Student: A phenylalanine sits on a helix in the middle of this site, beside a histidine-rich strand. The target is the DNA repair protein RadC from Alcaligenaceae, possibly just one domain: MNRPAVVRDFCISLLSHEVVEKCLLLLVNTRHQLIHHEEASRGTLNQTAVYPREIAATALRHNAWGVILAHNHPSGLAQPSLADIQLTQQLRRGLALLDIRLVDHIIVAGATAISLAELGKL

The starting nanobody, numbered sequentially rather than by an antibody scheme, is: EVQLQASGGGFVQPGGSLRLSCAASGSTISTVPMGWFRQAPGKEREFVSAIDGEGGSNSYYADSVKGRFTISRDNSKNTVYLQMNSLRAEDTATYYCAPITYSGDYGDYDYWGQGTQVTVSS

The predicted pose of the binder on its target:
């Protein structure tokens, strides 16, 4: 079973100090090694904040095999909202049409993180 | 495949300093984010610090080490360093270096090597 313990802790290091919602894009190669990360959006995460075409362009620029989303909940509650799950599934479908793999969505709250892939919510 | 060797551990009194090195062979690590991890006896391996690869210059730290530890890299030597200052007894552990990966488990020894022991006691 794949358990993304290392990437979850890395995402915590990137996002645990953030006081507003921030979404990162993480790019991985075929060996699942992180090769690049960047801020995808700042503020409330929704369909107007992240677009599959923009994500795919970034992935192609870096020759990525797959992409991971990560964002924080400043509230300190890691549980994904229905909106988070719906956005993730819409992004996965849109990216799939462009042959870009959405590998996971990591939610950080304080010193904790959860994986939507592990929860079966991709 | 890269081979990683961590070194520079030792015995030190509380308040002391050590510098760890992570030398890579087999391929370059300059392009990927690298991390330091540690494991005390009877405990799970935990994240300590990470540094961006090529295209980034940021460093990241677990809260327990912020302000005391500094990660750096020297790409001409294919080496990552961890400068550990103001050491405490709770920093006693075996320290490992590895690339940041999505699917890696902390227990996957293929990337971790033997590590280097740091012991902080009076």
């Amino acid at each position: 079973m794949n358990r993304p313990a290392v990437v979850r802790d890395f995402c915590i290091s990137l996002l645990s100090h953030e006081v507003v919602e921030k979404c990162l894009l993480l790019l991985v190669n075929t060996r699942h090694q992180l090769i690049h990360h960047e801020e995808a959006s700042r503020g409330t995460l929704n369909q107007t904040a992240v677009y599959p075409r923009e994500i795919a362009a970034t992935a192609l620029r870096h020759n990525a095999w797959g992409v991971i989303l990560a964002h924080n909940h400043p509230s300190g509650l890691a549980q994904p909202s229905l909106a988070d799950i719906q956005l993730t599934q819409q992004l996965r479908r849109g990216l799939a049409l462009l042959d870009i793999r959405l590998v996971d969505h990591i939610i950080v709250a304080g010193a904790t993180a959860i994986s939507l892939a592990e929860l079966g919510k991709l | 495949e890269v081979q990683l060797q961590a070194s520079g551990g030792g015995f030190v009194q509380p308040g002391g300093s050590l510098r760890l090195s992570c030398a890579a062979s087999g391929s370059t690590i300059s392009t990927v984010p690298m991390g330091w991890f540690r494991q005390a006896p009877g405990k799970e391996r935990e994240f300590v610090s990470a540094i961006d690869g090529e295209g980034g210059s940021n460093s990241y730290y677990a809260d327990s080490v912020k302000g005391r530890f500094t990660i750096s890299r020297d790409n001409s030597k294919n080496t990552v360093y961890l400068q550990m200052n103001s050491l405490r007894a709770e920093d006693t552990a075996t320290y490992y270096c590895a690339p940041i990966t999505y699917s890696g488990d902390y227990g996957d020894y293929d990337y971790w090597g033997q590590g280097t022991q740091v012991t902080v006691s009076s």

Tutor: That is the target's Phe10. None of these binders has been made or assayed, so every structure and binding effect is a prediction.

Student: What happens with binder Tyr102 to Phe plus Tyr111 to Phe, both in CDR3?

Tutor: Predicted binding is far weaker, with no reliable pose. In the baseline, Tyr102 lies against target Val7, Ile68 and Val103 and hydrogen bonds to target Asp104, while Tyr111 only grazes the target. Losing the hydroxyl at 102 is the likelier cause, though the pair leaves that uncertain.

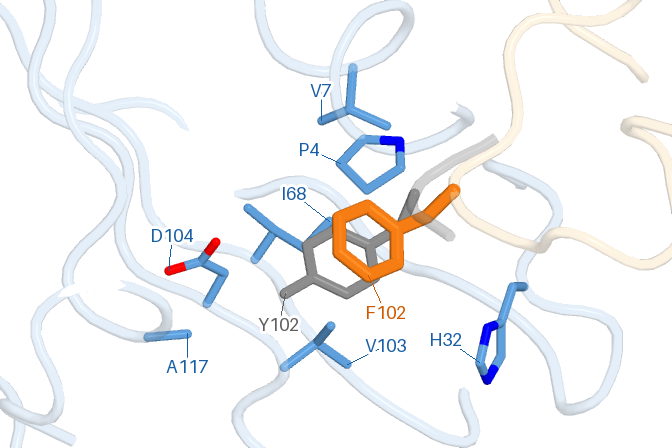
Tyr102 to Phe near target Val7, Ile68 and Asp104, with the old side chain gray, the new one orange and target residues blue. Throughout, dashed lines are the polar contacts of just the one model drawn; the text counts only contacts that most of the models share.

Student: And Tyr102 to Lys?

Tutor: The calculation strongly disfavors it, and the complex cannot be modelled with confidence. A positive charge probably suits this largely hydrophobic pocket poorly, even with target Asp104 nearby.

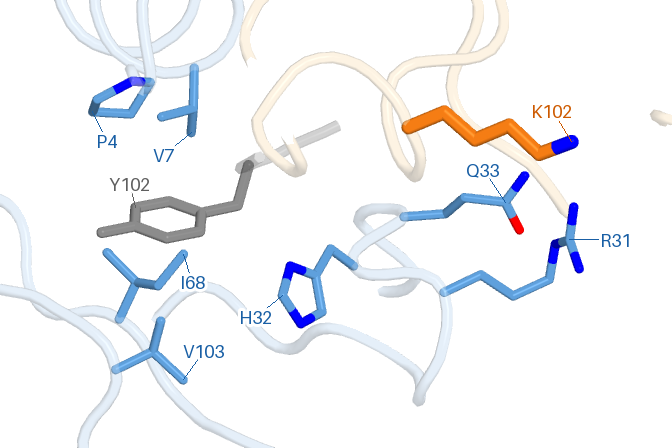
Tyr102 to Lys, overlaid on the baseline pose, near target Val7, Ile68 and Val103.

Student: What if Tyr102 to Lys comes with Thr101 to Ile?

Tutor: This mutant is also predicted to bind much worse, again without a dependable pose. Binder Thr101 rests on target Gln33 in the baseline. Lysine alone is similarly damaging, so we learn only that isoleucine does not rescue it.

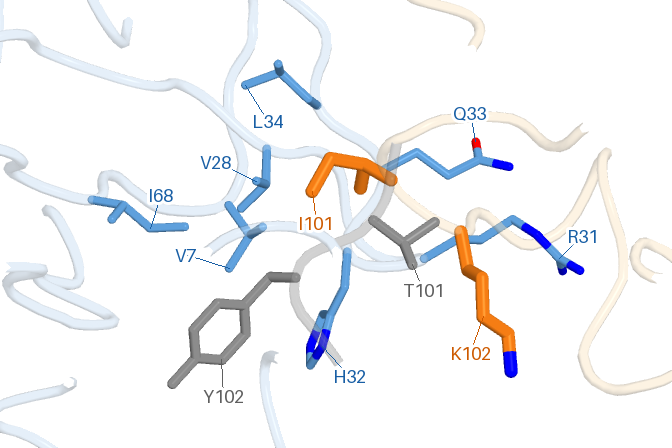
Tyr102 to Lys and Thr101 to Ile, overlaid on the baseline pose, near target His32, Gln33 and Ile68.

Student: What about Ile100 to Pro with Gly104 to Gln, also in CDR3?

Tutor: They are predicted to diminish binding greatly, leaving the pose uncertain. Ile100 covers target Val6, Phe10 and Leu34 and makes a backbone hydrogen bond with Leu34. Proline lacks a backbone NH and could disrupt that pairing, though glutamine might also crowd the target helix that Gly104 skims.

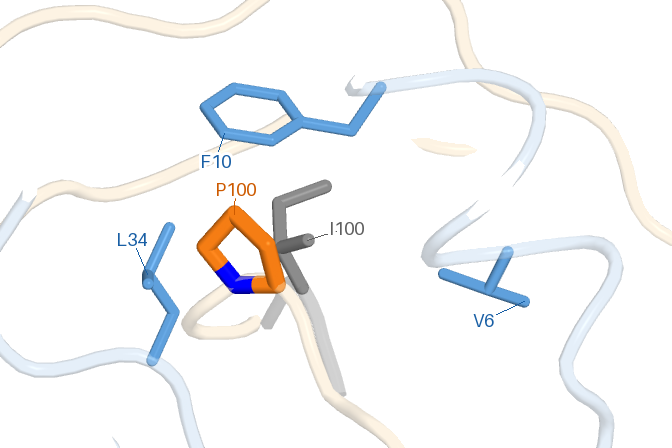
Ile100 to Pro near target Val6, Phe10 and Leu34.

Student: How does Ser103 to Asp in the same loop fare?

Tutor: It is favored by the calculation and becomes the baseline. Like serine, aspartate touches and hydrogen bonds to target His32, and its carboxylate may be the better partner for histidine. Binder Gly104 also gains a backbone hydrogen bond with target Val6, while binder Glu1 loses its salt bridge to target Arg31.

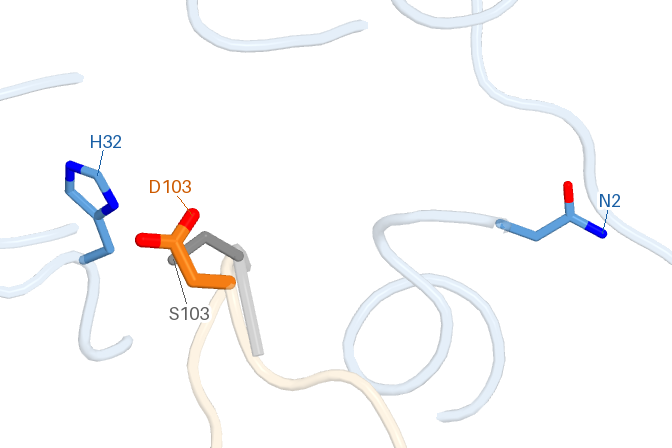
Ser103 to Asp near target Asn2 and His32.

Student: And Ala50 to Gly in CDR2, with Tyr106 to Asn in CDR3?

Tutor: Predicted binding is much weaker, and no trustworthy pose emerges. Ala50 touches target Phe10, while Tyr106 lies over target Ala5 and Val6 and hydrogen bonds to Asp9. Both substitutions remove nonpolar surface facing the helix, so either could be responsible.

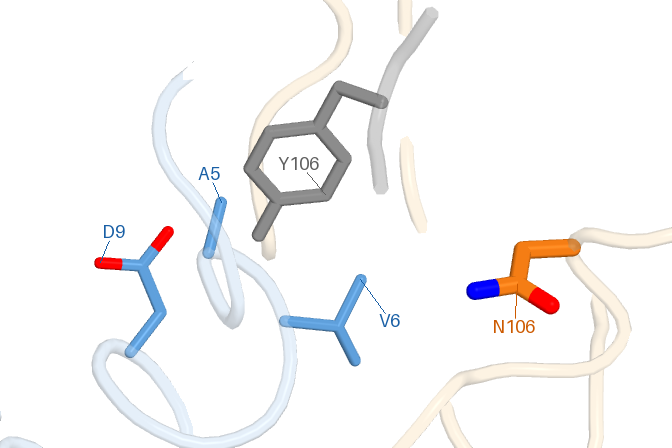
Tyr106 to Asn, overlaid on the baseline pose, near target Ala5, Val6 and Asp9.

Student: What do Gly104 to Tyr and Asp105 to Tyr do together?

Tutor: The mutant is predicted to bind worse. Binder position 104 loses its backbone hydrogen bond with target Val6, and both rings merely brush the target's N-terminal stretch. The added bulk seems to find nothing to fill.

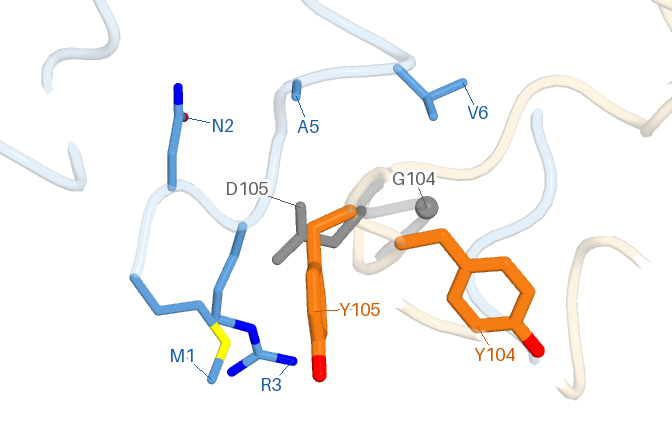
Gly104 to Tyr and Asp105 to Tyr near target Arg3, Ala5 and Val6.

Student: What about Pro33 to Thr in CDR1, with Gly104 to Ala?

Tutor: The pair is predicted to boost binding greatly, and both are carried forward. Thr33 keeps proline's contact with target Leu34 and adds a backbone hydrogen bond to it, plausibly because it has a free NH. Ala104 retains the backbone bond with target Val6 and now nestles against that residue too. Their contributions cannot be separated.

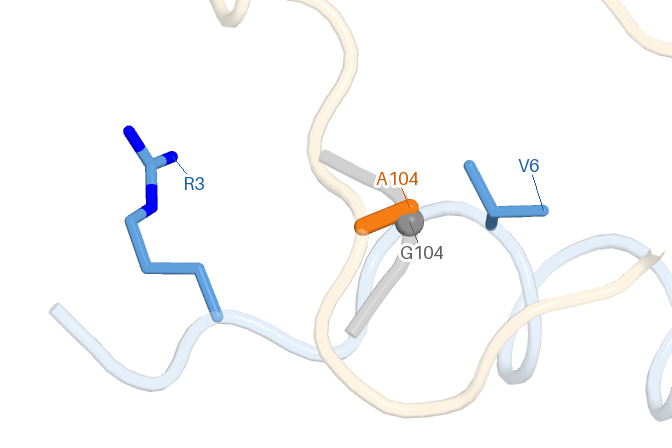
Gly104 to Ala near target Arg3 and Val6.

Student: And Tyr102 to Phe alone, on this baseline?

Tutor: The calculation disfavors it. The ring still meets target Val7 and Ile68 and now reaches Val28, but it loses Pro4, Val103 and the hydrogen bond to Asp104. The hydroxyl may help hold an aromatic ring in position here.

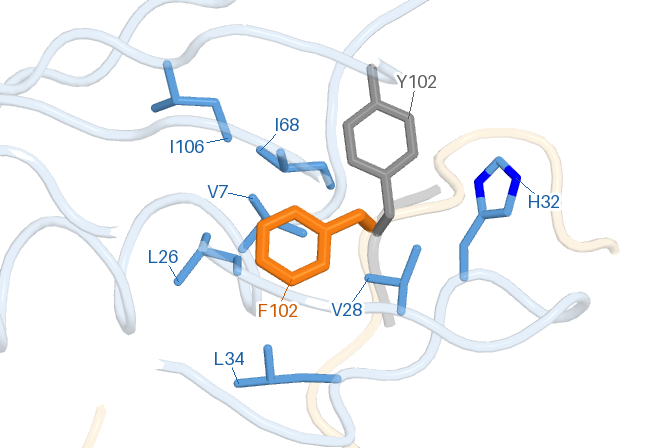
Tyr102 to Phe near target Val7, Val28 and Ile68.

Student: How about Val32 to Ile with Thr33 to Tyr, in CDR1?

Tutor: Predicted binding is stronger, making this the baseline. Ile32 leans on target Gln33 as valine does. Tyr33 keeps the backbone bond with target Leu34, spreads across Phe10, Ile35, His36 and His37, and hydrogen bonds to both the side chain and backbone of His37. Binder Tyr60 gives up its own bond to His37. Tyrosine's reach probably matters most, though isoleucine may contribute.

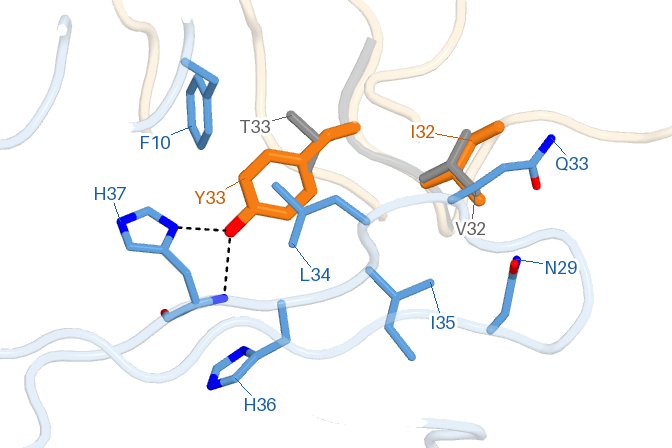
Thr33 to Tyr and Val32 to Ile near target Phe10, Gln33, Leu34 and His37.

Student: What does Tyr102 to Met do?

Tutor: Predicted binding is about unchanged, and the baseline keeps tyrosine. Methionine preserves the backbone bond with target His32 and the contacts with Ile68 and Val103, but none with Asp104. Binder Arg45 gains a salt bridge to target Asp9, while some packing on Val6 is lost. The Asp104 bond therefore looks dispensable, perhaps because a flexible nonpolar chain adapts better than phenylalanine.

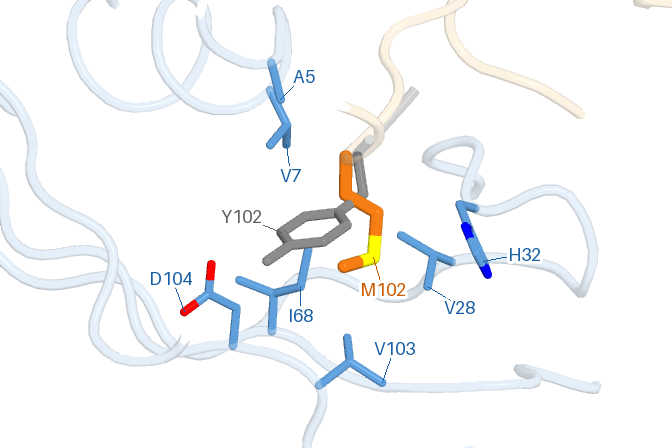
Tyr102 to Met near target Val7, His32, Ile68 and Val103.

Student: And Tyr33 to Leu with Tyr102 to His?

Tutor: This mutant is predicted to bind worse, and its pose shifts. His102 keeps most of tyrosine's contacts, including the bond to target Asp104. Leu33 no longer reaches target His36 or His37, and binder Asp103 lets go of target His32. Either substitution could be at fault.

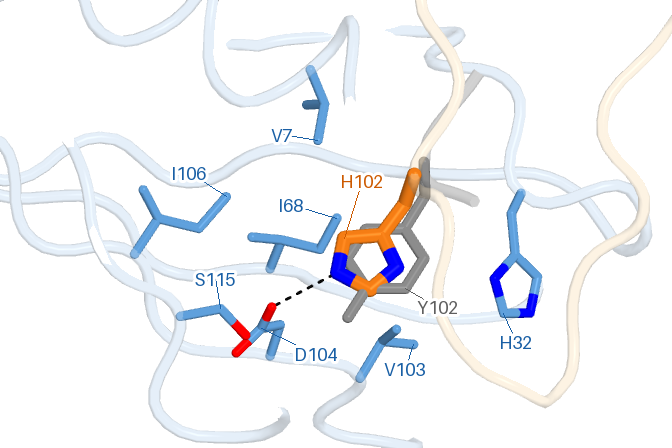
Tyr102 to His near target Val7, Ile68 and Asp104.

Student: What about binder Ile32 to Gln?

Tutor: It is predicted to diminish binding. Glutamine still touches target Gln33 and even adds a hydrogen bond to it, so the contacts do not explain the loss.

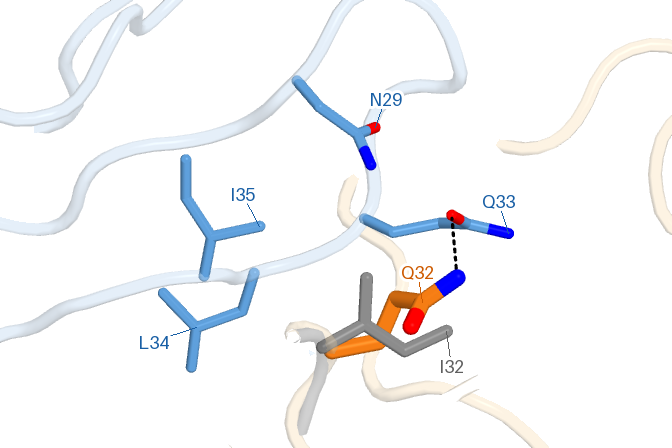
Ile32 to Gln near target Asn29, Gln33 and Leu34.

Student: And Tyr33 to Thr with Ala104 to Val?

Tutor: Predicted binding is weaker. Thr33 holds only target Leu34, although binder Asp52 picks up hydrogen bonds to target His37. Val104 keeps its backbone bond with target Val6 but loses alanine's packing there. Both losses may count.

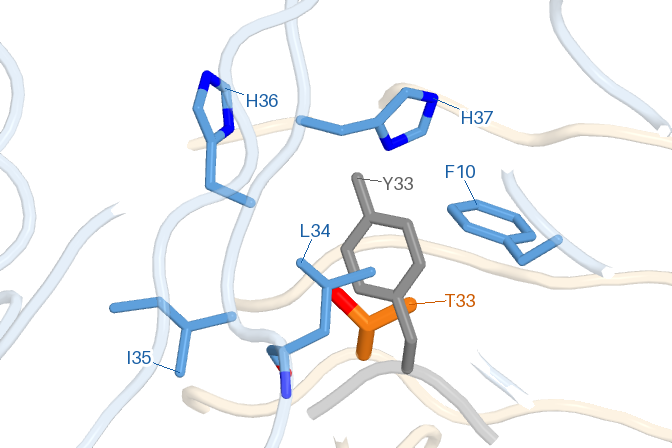
Tyr33 to Thr near target Phe10, Leu34 and His37.

Student: What about Tyr33 to Leu by itself?

Tutor: It is disfavored by the calculation. Leucine retains target Phe10, Leu34 and Ile35 but loses His36 and His37, and binder Tyr60 regaining its bond to His37 does not compensate. This suggests that tyrosine's length and hydroxyl both suit the strand.

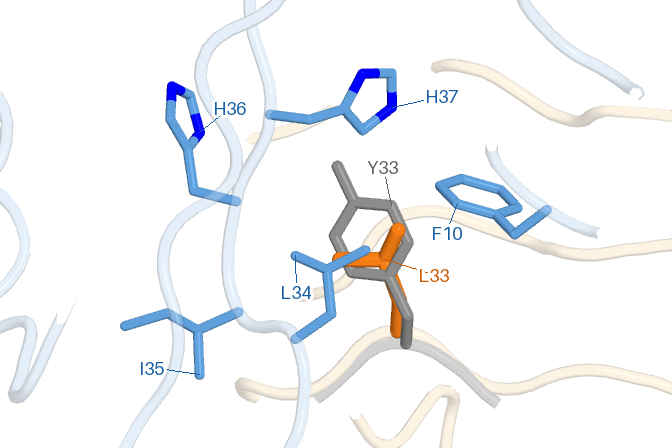
Tyr33 to Leu near target Phe10, Ile35, His36 and His37.

Student: Which design comes out best overall?

Tutor: The one carrying Val32 to Ile, Pro33 to Tyr, Ser103 to Asp and Gly104 to Ala. It has a confident modelled interface and is predicted to bind far better than the start: EVQLQASGGGFVQPGGSLRLSCAASGSTISTIYMGWFRQAPGKEREFVSAIDGEGGSNSYYADSVKGRFTISRDNSKNTVYLQMNSLRAEDTATYYCAPITYDADYGDYDYWGQGTQVTVSS

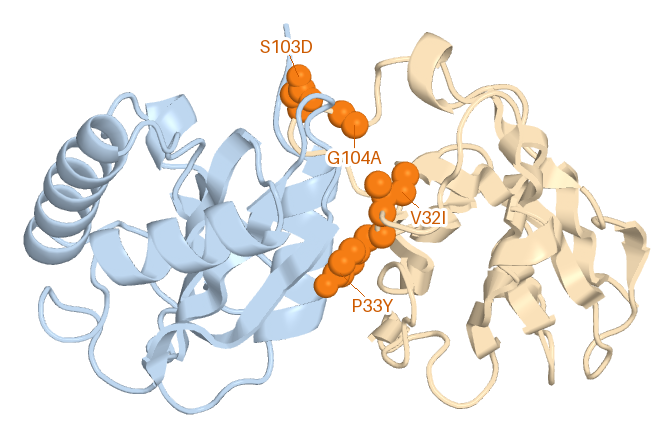
The final complex, with the target pale blue, the binder pale orange and side chains that differ from the start as orange spheres.

Student: So what does this target want from a binder?

Tutor: The predictions favor nonpolar cover for target Val6, Phe10 and Leu34, supplied by binder Ile100, Tyr106, Ala50 and framework aromatics, together with backbone hydrogen bonds to target Val6, His32 and Leu34. On the binder, they favor tyrosine at 33 to reach target His37, tyrosine or methionine in the pocket at 102, aspartate at 103 beside target His32, and isoleucine over glutamine at 32. Small alanine at 104 appears to fit, though it is only seen alongside other substitutions.

They argue against lysine or phenylalanine at 102 and leucine at 33. With less certainty, since these come only in pairs, they also disfavor proline at 100, larger side chains at 104, and trimming Ala50 or Tyr106.